Researcher: The target is a DUF1033 family protein from Macrococcus.

Target sequence: MFQIKIMRADYEGWWLFEDWQEKVVLTKTFETRAEFMAGYQKQLIDLRQQYPNEVIGKYNIHAFYKNCELEFCEECDEDVQIYHSVIPLENGDVLQDGKLCKCIN

Starting nanobody, numbered sequentially: QVQLQESGGGLVQAGGSLRLSCVASGRSTSSDIMVWFRQAPGKERKFVAAITLSSTSYAESVKGRFTISRDNAKNTVHLQMNSLKPEDTAVYYCHSLYRRGYLSYWGKGTQVTVSS

The predicted pose of the binder on its target:
Amino acid sequence: MFQIKIMRADYEGWWLFEDWQEKVVLTKTFETRAEFMAGYQKQLIDLRQQYPNEVIGKYNIHAFYKNCELEFCEECDEDVQIYHSVIPLENGDVLQDGKLCKCIN
Amino acid sequence: QVQLQESGGGLVQAGGSLRLSCVASGRSTSSDIMVWFRQAPGKERKFVAAITLSSTSYAESVKGRFTISRDNAKNTVHLQMNSLKPEDTAVYYCHSLYRRGYLSYWGKGTQVTVSS
Repeated sequence: MFQIKIMRADYEGWWLFEDWQEKVVLTKTFETRAEFMAGYQKQLIDLRQQYPNEVIGKYNIHAFYKNCELEFCEECDEDVQIYHSVIPLENGDVLQDGKLCKCIN
Repeated sequence: QVQLQESGGGLVQAGGSLRLSCVASGRSTSSDIMVWFRQAPGKERKFVAAITLSSTSYAESVKGRFTISRDNAKNTVHLQMNSLKPEDTAVYYCHSLYRRGYLSYWGKGTQVTVSS
């Protein structure tokens, strides 16, 4: 079973902080690797149409943001950037090795 | 703007413990993502642990053995390392990531050597 989880947080999703699943706002489930790979690429394409900024970090995880989407962090006494990240999973485990791809393997 | 100084490294036998500290100066780092990385000889730097205000993240190889914590009053981050193994031998680096923009800072590192 494959999943894509979209998270909204004040940090990029590739950090996988212990609370990251509490930040998930959308989950998509796929039965085959082929369906999952197509859905993952479509998700990235759709987010690129909505967000002007895209960064890629650890485990080849993508995060998207708009400069003006900030939230006030009372504990920090400042505004912090909000990120939308696409987390790929296989059988409940985050795919951390970056082999989602586009590669012919 | 931010200066990071690690301490607490040293030589320890396998199964032992060490506590690393990273003191920041220049500004408060309470809102930063604070990270420990390590680098074994001839290898790339690898993620060990990270902390935000209220949450932590660990590399799989250290879960259950290492604990990251933060003392905002002292502008300090700690890494408690228990049940140490020879493969934990590395230079440990403190890393600070500012959460608005991509400004980051590195410490100079502290050596940890675990003998069998």

Modeller: Every structure and binding outcome here is computed, and none comes from an assay.

Researcher: Suppose the binder's CDR2 takes threonine 52 to tyrosine and serine 55 to alanine. Thr52 rests on the target's Phe17, and Ser55 hydrogen-bonds to its Glu18 and Asp19. What happens to binding?

Modeller: Predicted binding increases, so this becomes the parent. Tyr52 keeps the Phe17 contact, reaches target Tyr11 and Asp10, and hydrogen-bonds to the latter. Ala55 lies against Phe17. The ring's wider reach may outweigh the loss of the serine's bonds and of a salt bridge from binder Arg99 to Asp10.

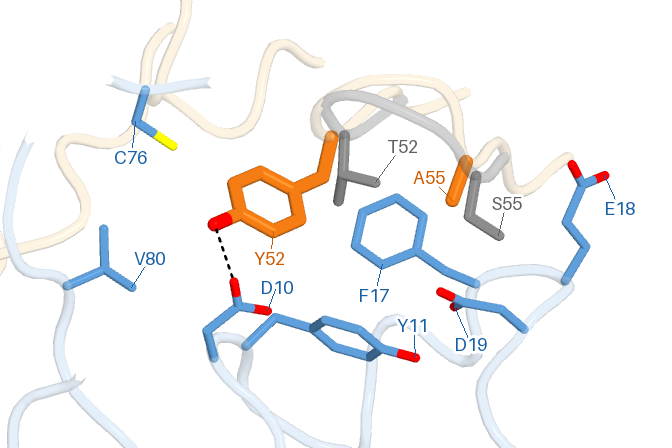
Threonine 52 to tyrosine and serine 55 to alanine, old side chains gray and new orange, with target residues including Asp10, Tyr11 and Phe17 in blue. Here and below, any dashes link polar atoms that lie close in one sampled model; the discussion ignores those that don't recur across predictions.

Researcher: What consequence do leucine 53 to isoleucine and arginine 99 to valine have? Leu53 touches target Glu75, while Arg99, in CDR3, hydrogen-bonds to target Asp10's backbone.

Modeller: Essentially none is predicted, and the parent stays. Ile53 sits against target Glu75 and Cys76, and Val99 only grazes the target. The arginine's bond seems dispensable.

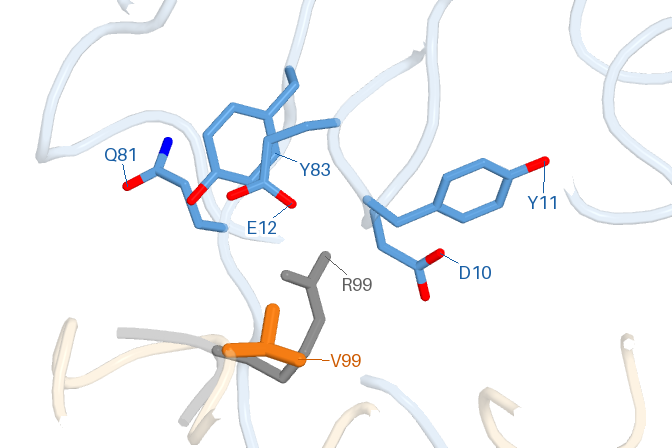
Arginine 99 to valine, near target Asp10, Gln81 and Tyr83.

Researcher: Next come alanine 55 to lysine and serine 57 to alanine. Both residues touch target Phe17, and Ser57 hydrogen-bonds to target Trp15's backbone. Where does this land relative to the parent?

Modeller: Above it in the predictions, and both mutations carry forward. Both positions still touch Phe17. Ala57 gives up the hydrogen bond, while Lys55 forms a salt bridge with target Asp19. Lysine plausibly suits this spot, offering a greasy stem to the ring and a positive tip to the acid, though its effect isn't isolated.

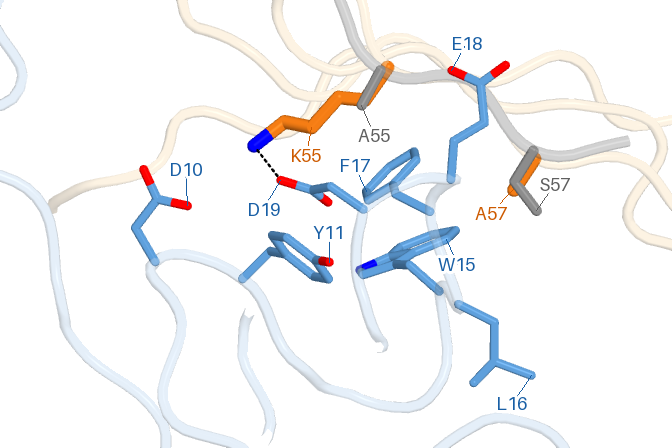
Alanine 55 to lysine and serine 57 to alanine, beside target Trp15, Phe17 and Asp19.

Researcher: Are leucine 53 to arginine and serine 54 to aspartate deleterious? Leu53 lies against target Glu75 and Cys76, and Ser54 brushes Glu18 and Glu75.

Modeller: No, they are predicted to be about neutral, so the parent stands. Arg53 forms salt bridges with target Asp10 and Glu75, while Asp54 just skims Glu18. The cost of pulling charges out of water, or of adding an acid near acids, may cancel the gain.

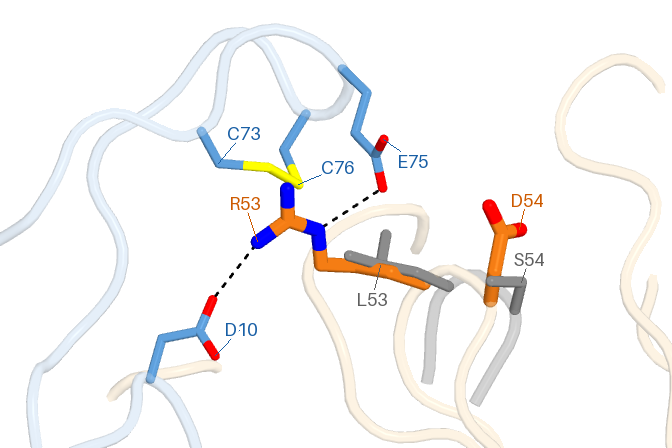
Leucine 53 to arginine and serine 54 to aspartate, with target Asp10, Cys73 and Glu75.

Researcher: Would binding suffer with isoleucine 33 to methionine, valine 35 to asparagine and tyrosine 98 to histidine? In CDR1, Ile33 and Val35 press on target Trp15, Ile33 also on Phe17. Tyr98 hydrogen-bonds to target Glu78.

Modeller: Yes, modelled binding suffers. Met33 keeps both contacts, but Asn35 hardly reaches Trp15 and His98 has no lasting partner. Binder Thr56 also loses its backbone bonds to target Glu18. Poorer nonpolar cover for the tryptophan is one possible cause among these.

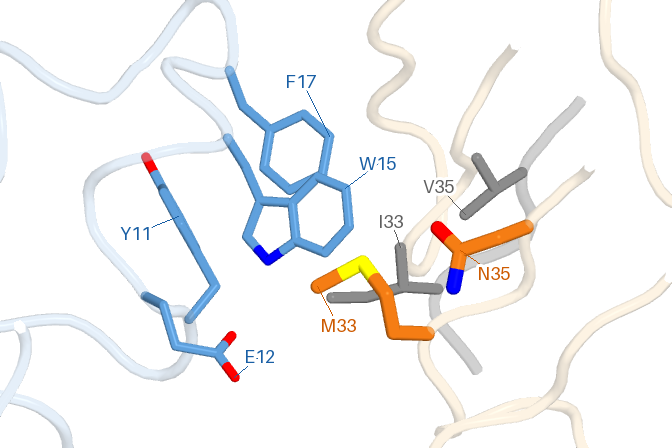
Isoleucine 33 to methionine and valine 35 to asparagine, by target Trp15 and Phe17.

Researcher: Take tyrosine 52 to valine and alanine 57 to serine. Tyr52 spans target Asp10, Tyr11 and Phe17, and Ala57 touches Phe17. How does binding respond?

Modeller: Computed binding decreases. Ser57 regains its bond to target Trp15's backbone, but Val52 reaches only Phe17. Valine is probably too short to replace the ring, although the serine may contribute too.

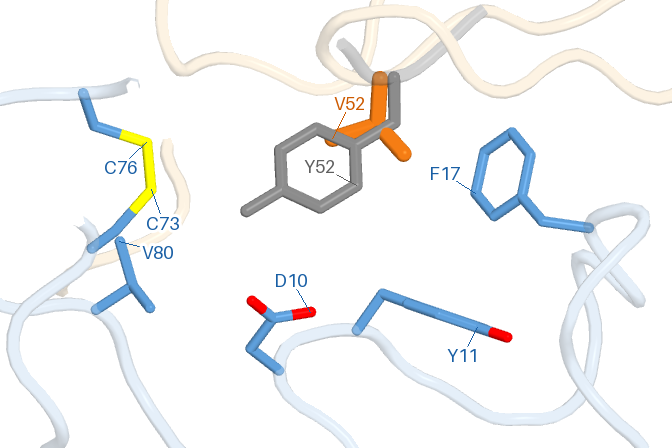
Tyrosine 52 to valine, facing target Asp10, Tyr11 and Phe17.

Researcher: What follows from lysine 55 to glutamine, threonine 56 to tyrosine and tyrosine 98 to asparagine? The parent's residues there bond to target Asp19, Glu18 and Glu78, respectively.

Modeller: Binding is expected to become weaker. Gln55 trades the salt bridge for hydrogen bonds to the target backbone, Tyr56 loses threonine's bonds to Glu18, and Asn98 lets go of Glu78. With several polar anchors altered together, I can't single one out.

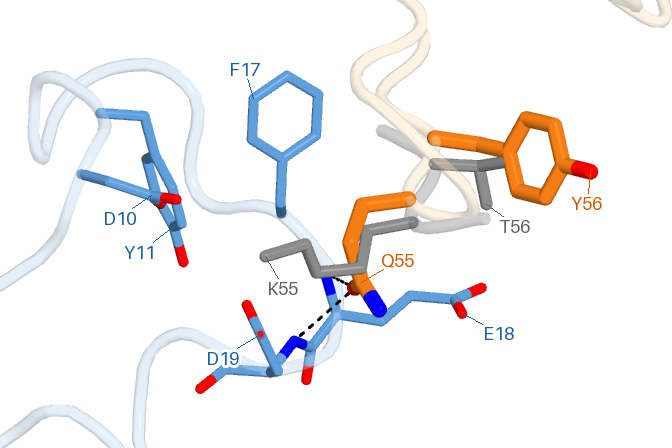
Lysine 55 to glutamine and threonine 56 to tyrosine, along target Phe17, Glu18 and Asp19.

Researcher: Where does a variant with valine 35 to isoleucine and lysine 55 to phenylalanine land? Val35 touches target Trp15, and Lys55 pairs with target Asp19.

Modeller: Far below the parent in predicted binding. Ile35 still meets Trp15, and Phe55 lies on target Phe17 and Asp19 without the salt bridge. A bulky nonpolar ring may be a poor neighbour for that acid, or isoleucine may crowd the tryptophan.

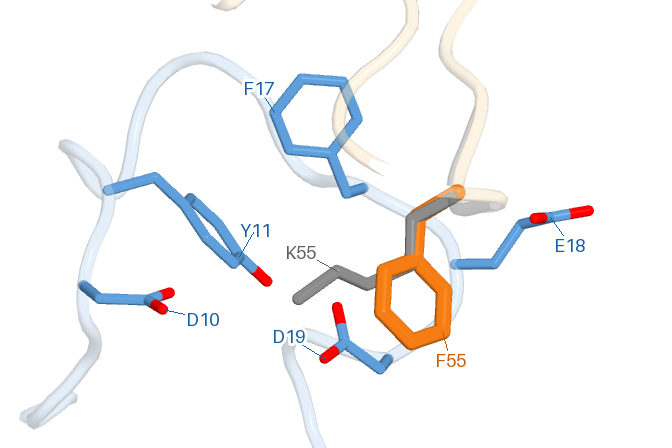
Lysine 55 to phenylalanine, beside target Phe17 and Asp19.

Researcher: Do alanine 50 to valine and arginine 99 to tyrosine do harm? Ala50 sits against target Trp15 and Phe17, and Arg99 bonds to target Asp10 and Glu12.

Modeller: No, the predicted effect is roughly neutral, and neither is kept. Val50 touches both rings, while Tyr99 finds no stable contact. Binder Lys55 gains target Tyr11 but loses its salt bridge, and Thr56 loses a backbone bond. The contacts don't explain why those losses are tolerated.

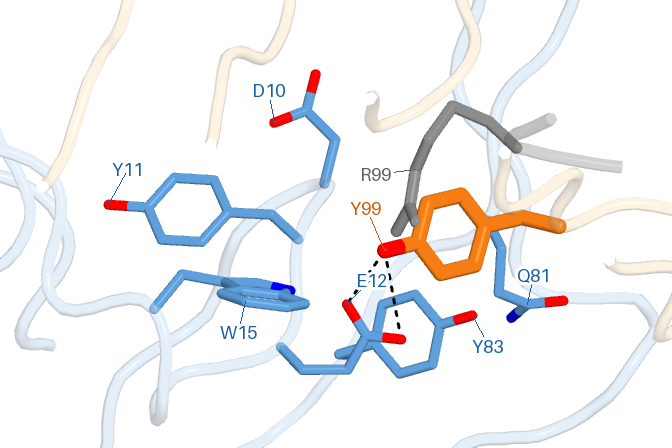
Arginine 99 to tyrosine, near target Asp10, Tyr11 and Glu12.

Researcher: With serine 31 to arginine, tyrosine 52 to glutamine and serine 54 to threonine, would binding suffer? Ser31 touches target Cys76 and hydrogen-bonds to Glu78, Tyr52 bonds to Asp10, and Ser54 is peripheral.

Modeller: Yes, the predicted drop is large. Arg31 forms a salt bridge with Glu78 but leaves Cys76, and Thr54 stays peripheral. Gln52 keeps target Tyr11 and Phe17 but misses Asp10. I suspect the lost ring, since a flexible amide offers those aromatics less surface.

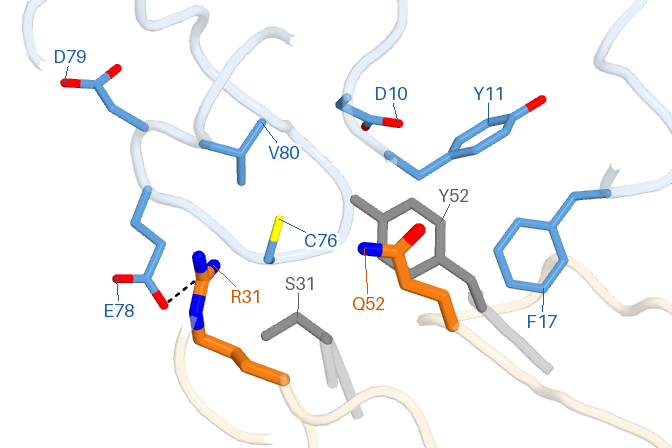
Tyrosine 52 to glutamine and serine 31 to arginine, with target Asp10, Phe17 and Glu78.

Researcher: Consider alanine 50 to valine, tyrosine 52 to phenylalanine and leucine 53 to arginine. Ala50 meets target Trp15 and Phe17, Tyr52 bonds to Asp10, and Leu53 meets Glu75 and Cys76. What happens?

Modeller: Predicted binding decreases. Phe52 keeps the packing without the hydrogen bond, Val50 keeps both rings, and Arg53 pairs with Asp10. Val50 and Arg53 each appeared in neutral steps, which points toward the missing hydroxyl. Binder Lys55 also loses its salt bridge, however, so the cause is uncertain.

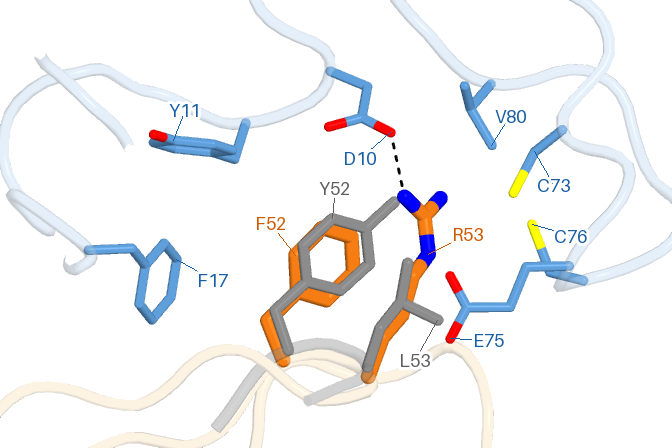
Tyrosine 52 to phenylalanine and leucine 53 to arginine, near target Asp10, Phe17 and Glu75.

Researcher: What consequence do alanine 57 to valine and arginine 99 to valine have? Ala57 touches target Phe17, and Arg99 holds target Asp10 and Glu12.

Modeller: Modelled binding becomes weaker. Val57 stays on Phe17, and Val99 contacts target Val80 and Tyr83's backbone. Binder Thr56 loses its backbone pairing with target Glu18. Val99 was tolerated in an earlier parent, so crowding at 57 seems the likelier cause.

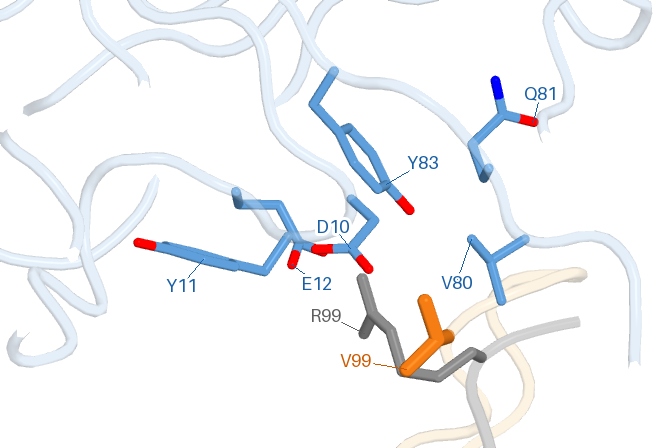
Arginine 99 to valine, with target Asp10, Glu12, Val80 and Tyr83.

Researcher: In CDR3, take tyrosine 98 to arginine, arginine 99 to isoleucine and tyrosine 102 to lysine. Tyr98 bonds to target Glu78, Arg99 to Asp10 and Glu12, and Tyr102 rests on target Tyr65. Where does that land?

Modeller: Above the parent, by prediction, and all three carry forward. Arg98 forms a salt bridge with Glu78, while Ile99 and Lys102 make no persistent contact. A charged partner for Glu78 is a plausible explanation, but no step tests it alone.

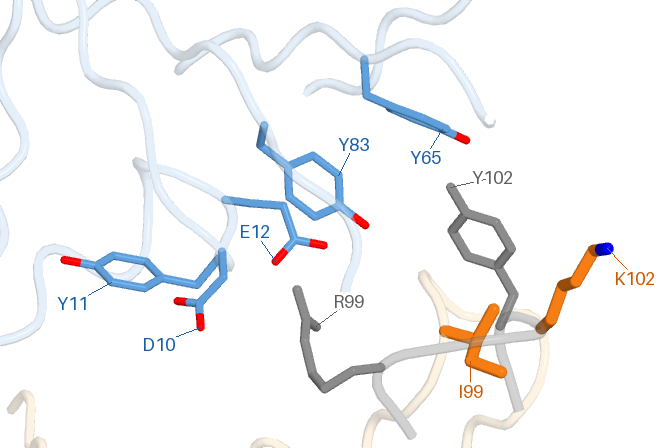
Arginine 99 to isoleucine and tyrosine 102 to lysine, with target Asp10, Glu12 and Tyr65.

Researcher: Are isoleucine 33 to lysine and tyrosine 52 to asparagine deleterious? Both old residues touch target Phe17, with Ile33 also on Trp15 and Tyr52 on Asp10 and Tyr11.

Modeller: Yes, severely so in the predictions. The binder has no reliable placement, so new contacts can't be read. Putting a charge and a small amide against that aromatic patch probably undermines the core of the interface.

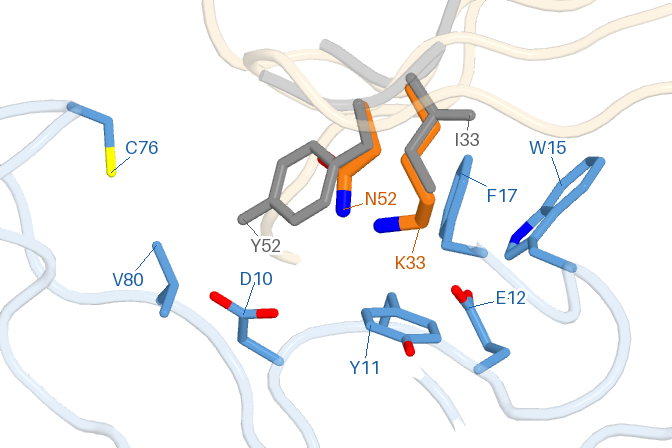
Tyrosine 52 to asparagine and isoleucine 33 to lysine, with target Tyr11, Trp15 and Phe17.

Researcher: Would binding suffer from lysine 55 to arginine, leucine 97 to asparagine and arginine 100 to asparagine? Lys55 pairs with target Asp19, Leu97 presses on Trp15, and Arg100 skims Gln81 and Tyr83.

Modeller: Yes, it is predicted to suffer. Arg55 bridges target Asp10 and Asp19 but approaches the target's positive Lys23. Asn97 scarcely touches Trp15, and Asn100 makes a backbone bond to Tyr83. Repulsion or lost packing on the tryptophan could outweigh the added bonds.

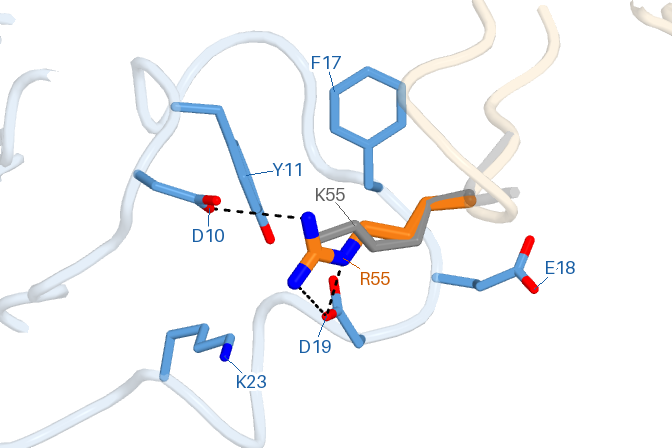
Lysine 55 to arginine, among target Asp10, Asp19 and Lys23.

Researcher: Suppose we introduce tyrosine 52 to arginine and threonine 56 to isoleucine. Tyr52 covers target Asp10, Tyr11 and Phe17, and Thr56 bonds to Glu18 through both backbone and side chain. What happens to binding?

Modeller: Computed binding decreases sharply. Arg52 forms a salt bridge with Asp10 and touches Phe17, but loses Tyr11. Ile56 keeps only the backbone pairing, and binder Ile33 slips off Phe17. The new charge apparently can't make up for the lost ring and hydroxyls.

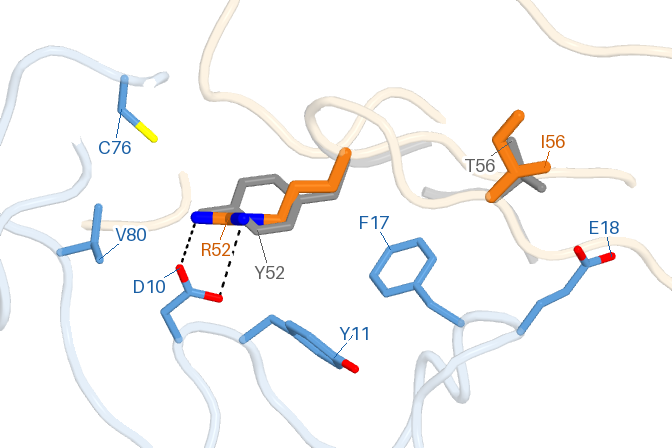
Tyrosine 52 to arginine and threonine 56 to isoleucine, by target Asp10, Phe17 and Glu18.

Researcher: Which design is best overall?

Modeller: The parent carrying Tyr52, Lys55, Ala57, Arg98, Ile99 and Lys102. Its predicted binding is far better than the starting design's, with a confidently modelled interface.

Final sequence: QVQLQESGGGLVQAGGSLRLSCVASGRSTSSDIMVWFRQAPGKERKFVAAIYLSKTAYAESVKGRFTISRDNAKNTVHLQMNSLKPEDTAVYYCHSLRIRGKLSYWGKGTQVTVSS

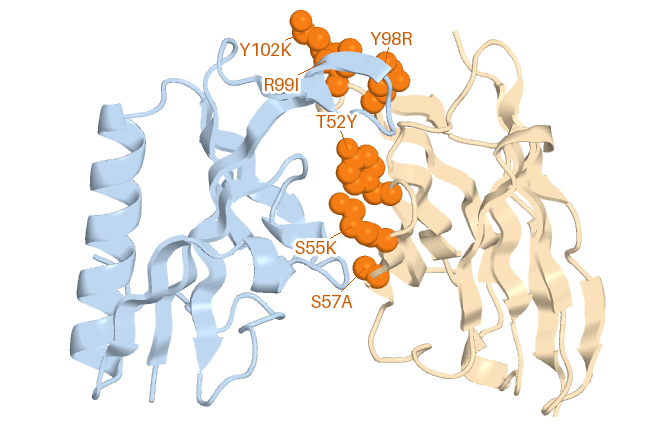
The whole final complex, with the target pale blue, the binder pale orange and side chains that differ from the start as orange spheres.

Researcher: What does this target want from a binder?

Modeller: The predictions favor nonpolar cover for target Trp15 and Phe17, supplied by binder Ile33, Val35, framework Phe47, Ala50, Leu97 and a small Ala57. They favor tyrosine at 52, with its ring on target Tyr11 and Phe17 and its hydroxyl on Asp10. Every step replacing it fares worse, though always alongside other mutations.

Around that core, they favor matched partners for the target's acids: Lys55 for Asp19, Thr56 for Glu18 and Arg98 for Glu78. Binder positions 53 and 99 look more tolerant.

They argue against polar or charged replacements at 33, 35 and 97, a bulky ring at 55, losing threonine at 56, and adding salt bridges at the expense of packing on the aromatic patch.